Mutating a minibinder against a PilT protein domain protein from Granulicella mallensis

The binder covers a mostly helical surface of its target, a PilT protein domain protein from Granulicella mallensis, where hydrophobic side chains lie among charged ones, most of them positive. The binder has 65 residues and faces this surface with its first, third and fourth helices. Every structure and every outcome described here is a computational prediction, not a measurement.

Target sequence: MTATSRFTVDTNILIYAVDRSDQAKHMIAEKIVRILIARRAKLPLQCLNEFYRATTRKRLLQPVEAEMIVRKYMLFTDIEAATPEDLLQAMSLHQQDNLQFFDSLLICSAIRTGCTILFSEDFQNGRTFGSLTVHNPFTMEDAELHLLLS

Starting binder sequence: MSEEAKKRIIRKFKEFLKKEGVSEKDLLKIVKVLEDASSESLVDVIFDAFDYPGFAEFLKRIRNQ

The two are predicted to dock like this:
């Protein structure tokens, strides 16, 4: 008998869920975020900060539209802010693995909050960081994605 | 979706609308609509509401009353 996987997402998943320009990725991302909400999954506050900035800078959403979506996630997910310990771990990881710093911070926060899966396009599918496995949901079969989301 | 998840989502949405100033009378009507929706469609209804451009305008009008 296995424990239920705890997943979270990076910012790009949230962006694909509102960006219809790539229909295939939009559909996959939307499926993921609806389950995130249904389960009250962990969501790093950093993802919402980045979502608001990216979508308004690119004029993908008007500021009020981006705010409403941020408020949706704040209401229905379990928001976790980064901690000073996350920062310390992230600086170490950044120096060790040559990752972008904010990716390192996201990974460390996900690990601390008990996530075992991070959905992200930006890493090789199956890459591990301690207890966390990163999966690219856009390169996997629907059956595999369903298993990870179940 | 589990019934527990459905109840939580409806409760959270009701709390949000109440904080935004929606009247108790209107809250009861909205909650009844959501309770009548199947659990398969509940997240879609709420998801679509937040994504609807007029929703922010509606909340703004409620606050100004």
């Amino acid at each position: 008998m296995t424990a239920t996987s705890r997943f979270t997402v990076d910012t790009n998943i949230l962006i694909y869920a509102v960006d219809r320009s790539d229909q295939a990725k939009h559909m996959i991302a939307e499926k993921i975020v609806r389950i995130l909400i249904a389960r009250r999954a962990k969501l790093p506050l950093q993802c919402l900060n980045e979502f608001y900035r990216a979508t308004t800078r690119k004029r993908l959403l008007q500021p009020v539209e981006a705010e409403m979506i941020v408020r949706k996630y704040m209401l229905f997910t379990d928001i976790e802010a980064a901690t000073p310990e996350d920062l310390l771990q992230a600086m170490s990881l950044h120096q060790q693995d040559n990752l972008q710093f904010f990716d390192s911070l996201l990974i460390c926060s996900a690990i601390r909050t008990g996530c075992t899966i991070l959905f992200s396009e930006d890493f090789q599918n199956g890459r591990t960081f301690g207890s966390l496995t990163v999966h690219n949901p856009f390169t996997m079969e629907d059956a595999e994605l369903h298993l990870l989301l179940s | 979706m589990s019934e527990e998840a459905k109840k939580r989502i409806i409760r959270k949405f009701k709390e949000f609308l109440k904080k935004e100033g929606v009247s108790e009378k209107d809250l009861l009507k909205i909650v009844k609509v959501l309770e009548d929706a199947s659990s398969e469609s509940l997240v879609d209804v709420i998801f679509d509401a937040f994504d609807y451009p007029g929703f922010a305008e509606f909340l703004k009008r409620i606050r100004n009353q």

Each trial mutates the running best, initially the starting binder, and is compared with it.

1. Q: What does I46V, in the binder's third helix, do to the complex?

A: It is predicted to destabilize the complex, so Ile46 stays. Isoleucine rests against target Phe76, while valine touches both Phe76 and target Lys72. Target Met68 gains a contact with binder Phe16 and loses one with binder Ala56. Valine is one carbon smaller and may fill the space beside Phe76 less well.

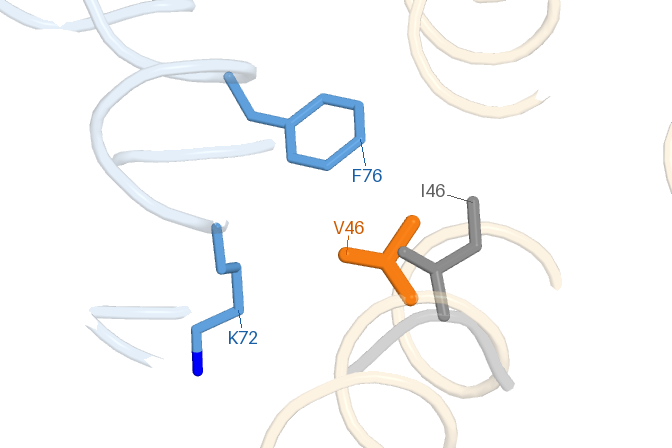
I46V beside target Lys72 and Phe76, with the old side chain in gray, the new one in orange and target residues in blue. Throughout, dashed lines are the polar contacts of just the one model drawn; the discussion ignores those that don't recur across predictions.

2. Q: How does the binder fare with R63D, in its fourth helix?

A: It comes out far behind in the prediction, and Arg63 is retained. The arginine lies near the like charge of target Arg71, so aspartate might seem a natural partner, yet the variant cannot be placed reliably on the target. The contacts do not explain why.

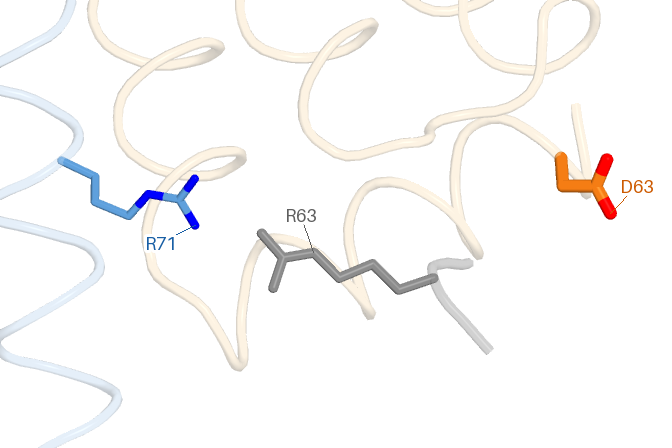
R63D near target Arg71, with the variant laid onto the earlier design's pose.

3. Q: What follows when A5Y and F13N are made together in the first helix?

A: The variant is predicted to bind much more weakly, and both mutations are dropped. Binder Ala5 only grazes target Ala38, and binder Phe13 lies against target Phe76; after the mutations, the binding mode is uncertain. A bulky tyrosine could crowd the interface, or a polar asparagine could spoil hydrophobic packing, but the trial cannot separate the two.

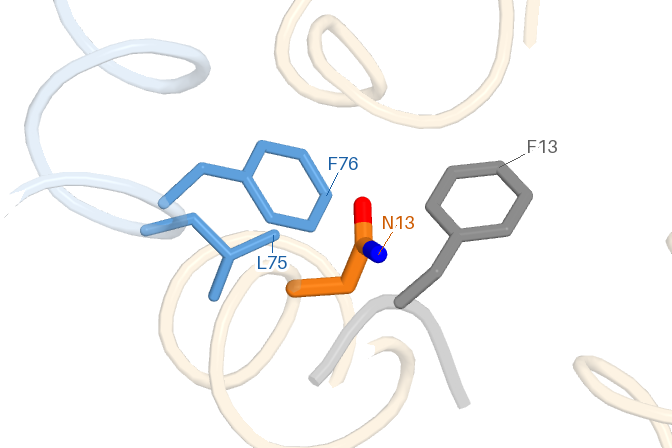
F13N near target Leu75 and Phe76, with the variant laid onto the earlier design's pose.

4. Q: Where does R8N, also in the first helix, leave the design?

A: Far behind in the prediction, so Arg8 remains. The arginine hydrogen-bonds to the backbone of target Ala38 and lies along target Arg40. With asparagine, no dependable arrangement of the two proteins emerges. It can also donate hydrogen bonds, but is probably too short to reach the same site.

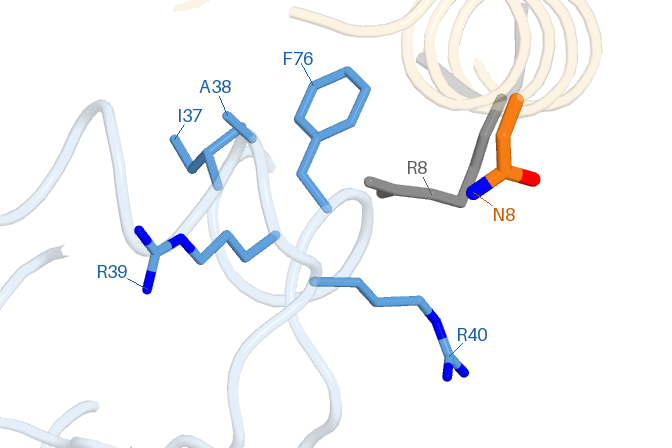
R8N near target Ile37, Ala38, Arg40 and Phe76, with the variant laid onto the earlier design's pose.

5. Q: What is the effect of F16M, farther along that helix?

A: It is predicted to destabilize the complex greatly and is discarded. Binder Phe16 sits against target Arg71 and Leu75, whereas the methionine variant has no well-defined position on the target. A flat, rigid ring may suit the leucine and the long arginine side chain better than a flexible chain does.

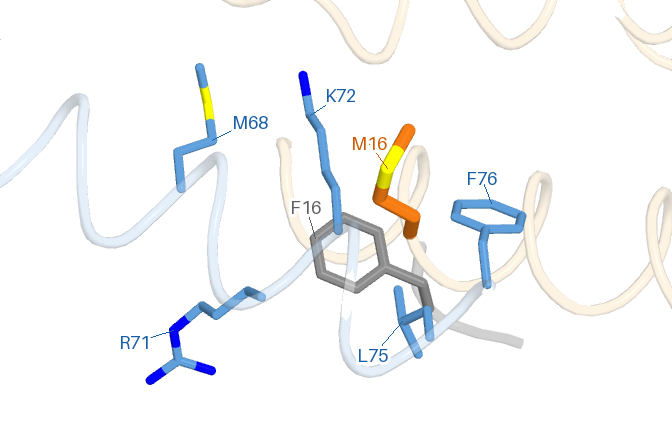
F16M with target Met68, Arg71, Lys72, Leu75 and Phe76.

6. Q: How does L34P, in a binder loop, compare with the running best?

A: It comes out ahead in the prediction and becomes the running best. Neither residue makes lasting contact with the target. Elsewhere, binder Ile9 gains target Ile37, and binder Phe47 trades target Val33 and Lys72 for Phe76. Proline restricts the backbone, so it may act indirectly, by setting how the helices meet the target.

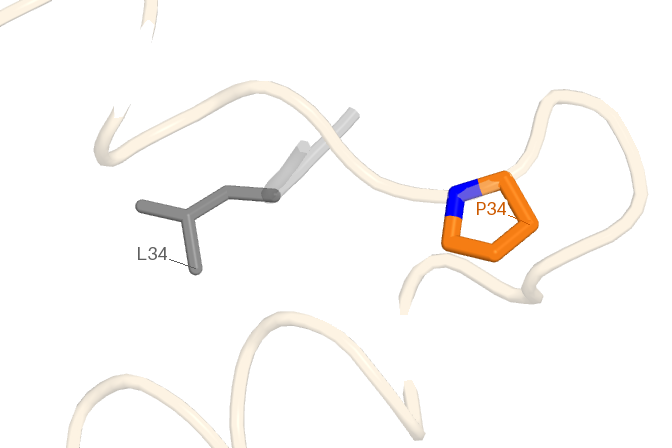
L34P, with the old binder laid onto the new pose and no target residue close enough to draw.

7. Q: What happens with F47L, in the third helix?

A: The binder is predicted to bind more tightly, and Leu47 is carried forward. Phenylalanine touches target Arg34, Ile37 and Phe76; leucine keeps only the two hydrophobic partners. Binder Ala56 also meets target Val64, and binder Arg63 forms a salt bridge with target Glu67. The smaller side chain may let the helices seat better.

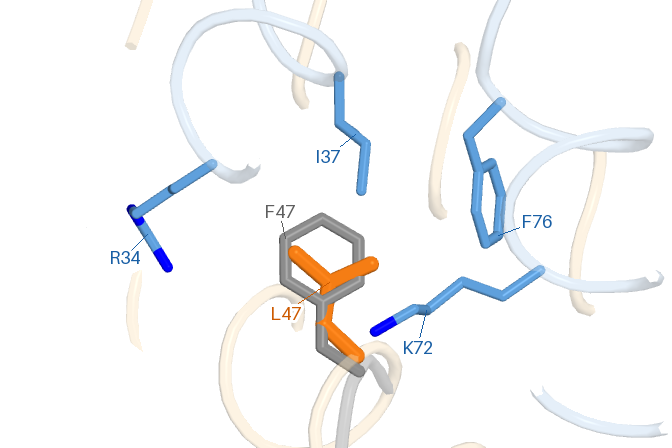
F47L with target Arg34, Ile37, Lys72 and Phe76.

8. Q: What does K60N, in the fourth helix, do?

A: It is predicted to stabilize the complex and joins the running best. Lysine and asparagine both touch target Val64, so the contacts offer no explanation. Removing a positive charge may help against a surface rich in arginine and lysine.

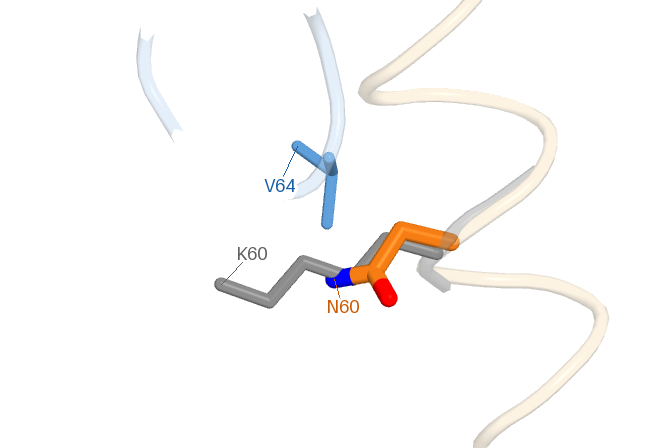
K60N beside target Val64.

9. Q: How does the design respond to K6A, in the first helix?

A: Much weaker binding is predicted, so Lys6 stays. The lysine has no consistent partner on the target, yet the alanine variant cannot be positioned with confidence. Lys6 may support the binder's own structure, though the interface contacts cannot show this.

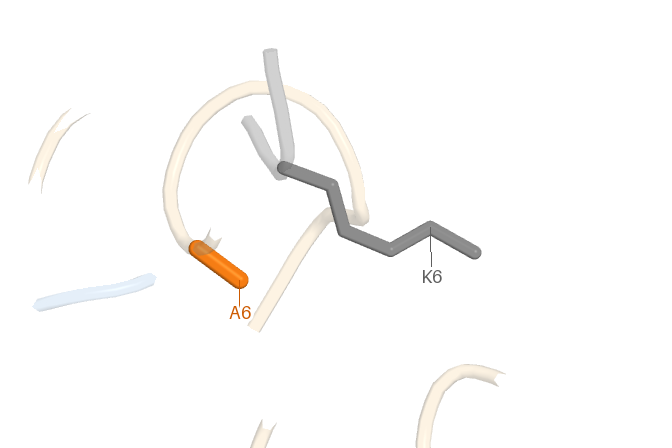
K6A, with the variant laid onto the earlier design's pose and no target residue close enough to draw.

10. Q: What comes of pairing M1Q, at the binder's N-terminus, with R8Y?

A: The pair comes out behind in the prediction and is not kept. Binder Met1 touches target Ala38, while glutamine finds no regular partner. Binder Arg8 now hydrogen-bonds to the backbone of target Ile37, Ala38 and Phe76; tyrosine bonds to that of target Leu75 instead, still leaning on target Arg40. Binder Arg11 approaches the like charge of Arg40, and target Arg34 gains contact with binder Leu47 and a salt bridge with binder Asp48. Losing arginine's hydrogen bonds is a plausible cost, but M1Q may contribute.

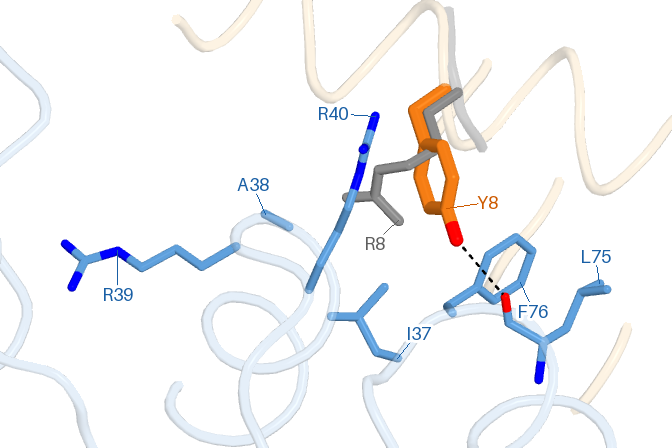
R8Y with target Ile37, Ala38, Arg40, Leu75 and Phe76.

11. Q: How do L47M and F50L, both in the third helix, fare together?

A: They are predicted to destabilize the complex, leaving the running best unchanged. Methionine keeps Leu47's partners, target Ile37 and Phe76. Binder Phe50 spans target Met68, Lys72, Leu75 and Phe76, and leucine no longer reaches Leu75. That reduced coverage may be responsible, although methionine's flexibility could also matter.

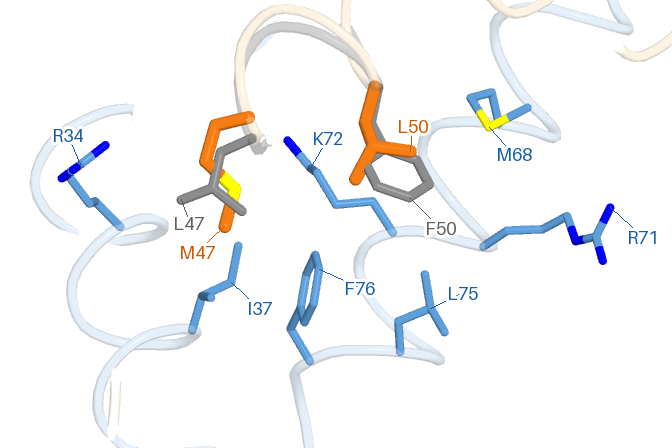
F50L and L47M with target residues including Ile37, Met68, Lys72, Leu75 and Phe76.

12. Q: What is the result of L47F, which restores the starting residue?

A: The variant falls far behind in the prediction, and Leu47 stays. The ring again touches target Arg34 as well as Ile37 and Phe76. This agrees with trial 7 and suggests that fit matters more here than reaching an additional residue.

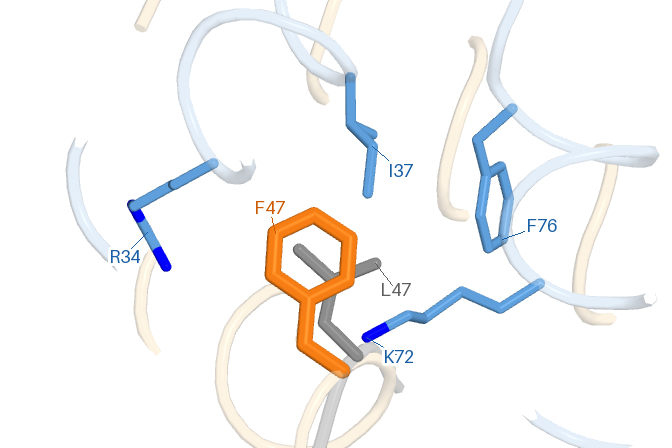
L47F with target Arg34, Ile37, Lys72 and Phe76.

13. Q: What does E20D, in the first helix, mean for binding?

A: The binder is predicted to bind far more weakly, so Glu20 is retained. Glutamate forms a salt bridge with target Arg71, whereas aspartate makes no persistent target contact. In the fourth helix, binder Ala56, Asn60 and Arg63 also lose target Glu65, Val64 and Glu67, respectively. The charge is the same, so the likely problem is a side chain one methylene too short.

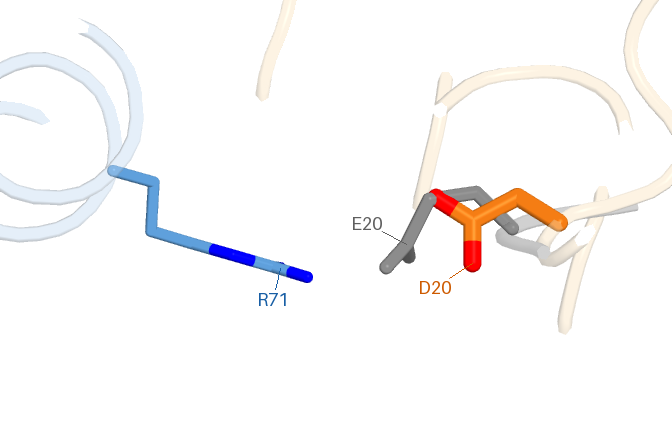
E20D near target Arg71.

14. Q: What happens when E24Y, in the second helix, accompanies A49L, in the third?

A: Together they are predicted to stabilize the complex, and both enter the running best. Neither position engages the target consistently, before or after. Binder Ala56 even loses target Val64 and Glu65, and binder Leu59 draws away from target Met68, so the contacts do not account for the gain. The binder's internal packing may improve, but neither mutation can be credited alone.

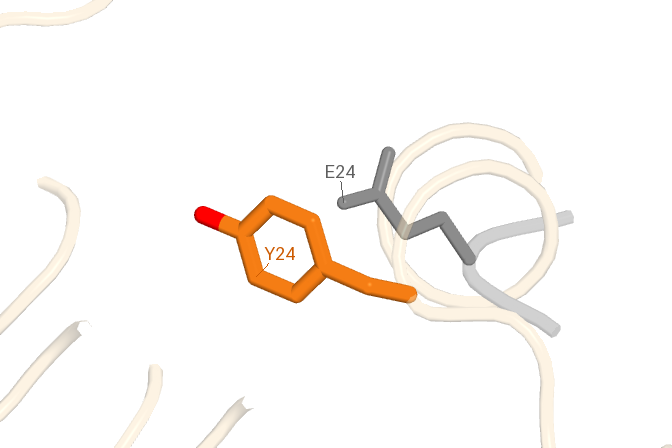
E24Y, with no target residue close enough to draw.

15. Q: How does K12V, in the first helix, fare alongside L59K, in the fourth?

A: Weaker binding is predicted, and neither is adopted. Binder Lys12 lies against target Phe76, and valine adds target Leu75. Binder Leu59 only brushes target Met68, while lysine there brings a positive charge near target Arg71, which also loses its contact with binder Phe16. Repulsion is a reasonable suspect, but the effect of K12V alone is unknown.

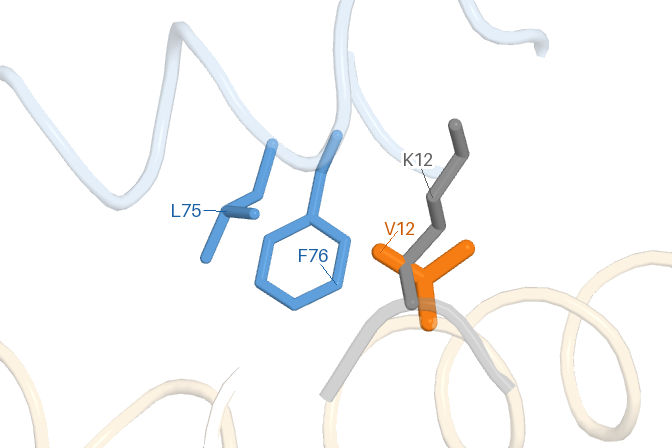
K12V beside target Leu75 and Phe76.

16. Q: Where does F50M, in the third helix, place the design?

A: It comes out behind in the prediction, so Phe50 remains. Methionine reaches the same target residues as phenylalanine: Met68, Lys72, Leu75 and Phe76. The difference may lie in how well a broad, rigid ring fills this site, a reading that also fits the leucine variant in trial 11.

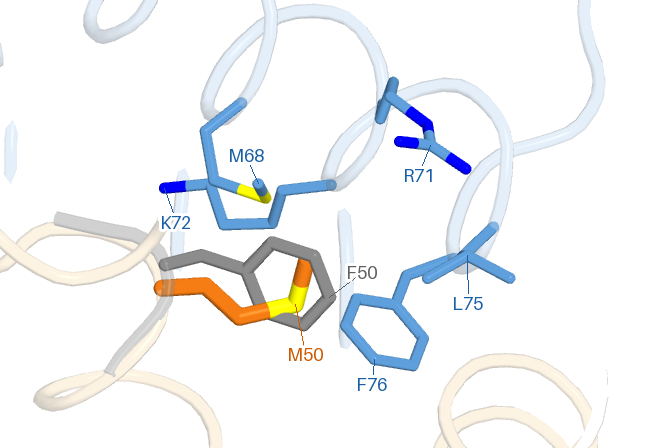
F50M with target Met68, Arg71, Lys72, Leu75 and Phe76.

17. Q: What is the effect of I9V, in the first helix?

A: The variant comes out about level in the prediction, and the running best keeps Ile9. Isoleucine touches target Ile37 and Phe76, while valine retains only Phe76. The reach to Ile37 from this position appears to add little.

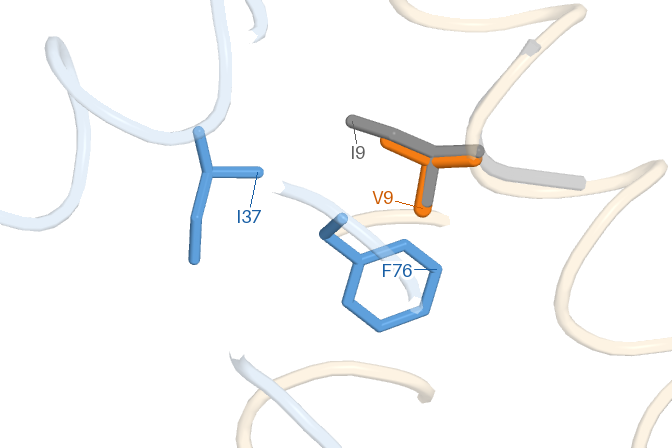
I9V beside target Ile37 and Phe76.

18. Q: What follows from P34L, which returns the binder's loop to its starting residue?

A: It is predicted to destabilize the complex strongly, and Pro34 stays. Neither residue settles against the target. Binder Asp48 and Arg63 gain salt bridges with target Arg34 and Glu67, respectively, and binder Leu59 regains target Met68, but binder Ile46 loses target Phe76. As in trial 6, proline seems to help arrange the binder around Phe76, and the added salt bridges do not compensate.

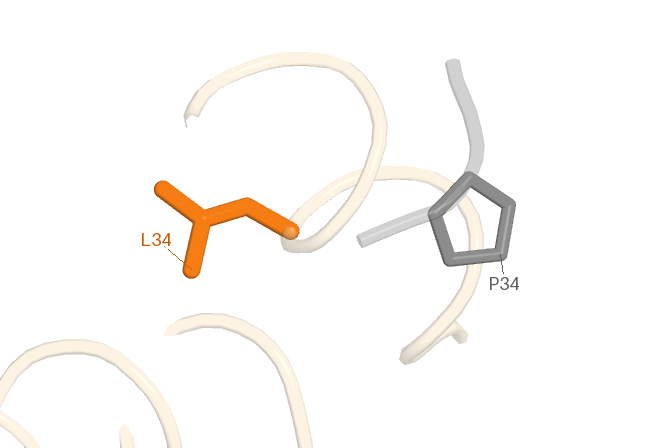
P34L, with the old binder laid onto the new pose and no target residue close enough to draw.

19. Q: How does the binder fare with D51T, in its third helix?

A: It is predicted to bind much more weakly, so Asp51 is kept. Aspartate forms a salt bridge with target Lys72; neutral threonine instead touches target Ala17 and Val18. Binder Lys12, Phe13 and Phe16 gain target Leu75, Phe76 and Lys72, while binder Ala5, Arg8 and Ile46 move away from target Ala38, the charge of Arg40 and Phe76, respectively. Such widespread change suggests that the salt bridge helps hold the binder in register.

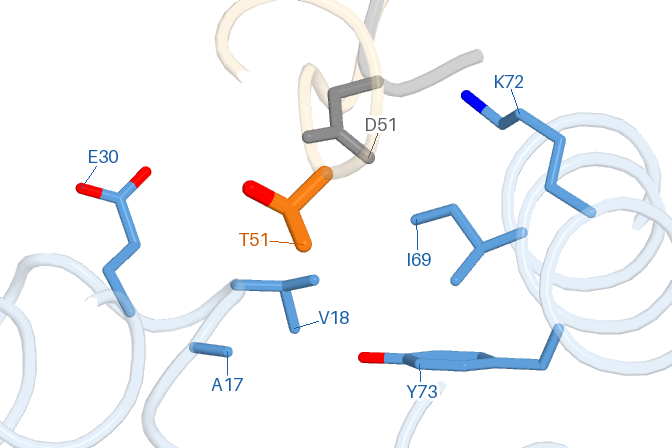
D51T with target residues including Ala17, Val18 and Lys72.

The overall best is the design from trial 14, carrying E24Y, L34P, F47L, A49L and K60N. It comes out far ahead of the starting binder in the prediction, and its interface is modelled with confidence.

Final binder sequence: MSEEAKKRIIRKFKEFLKKEGVSYKDLLKIVKVPEDASSESLVDVILDLFDYPGFAEFLNRIRNQ

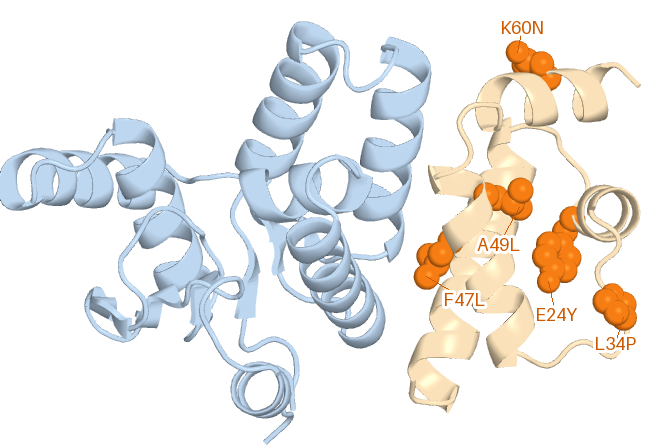
The whole final complex, with the target in pale blue, the binder in pale orange and side chains that differ from the start as orange spheres.

The predictions favor a binder that surrounds target Phe76 and its neighbors with well-fitted hydrophobic side chains. On the binder, that means isoleucine over valine at 46, leucine over phenylalanine at 47, and phenylalanine over methionine at both 16 and 50, where the rings meet target Leu75. Position 9 accepts isoleucine or valine.

Around this center, the predictions favor polar side chains with suitable charge and reach: binder Arg8 for hydrogen bonds to the target backbone, binder Glu20 for target Arg71, and binder Asp51 for target Lys72. Binder Glu40 and Asp44 also pair with target Arg34 in the final model, though neither is tested. Binder Asn60 is preferred to lysine, and away from the interface the favored binder residues are Pro34, Lys6, and Tyr24 together with Leu49.

The predictions argue against shortening binder Arg8 or Glu20, replacing Asp51 with threonine, reversing the charge of Arg63 and, less certainly, putting lysine at 59 near target Arg71. They also warn against treating a binder residue as dispensable just because it does not touch the target.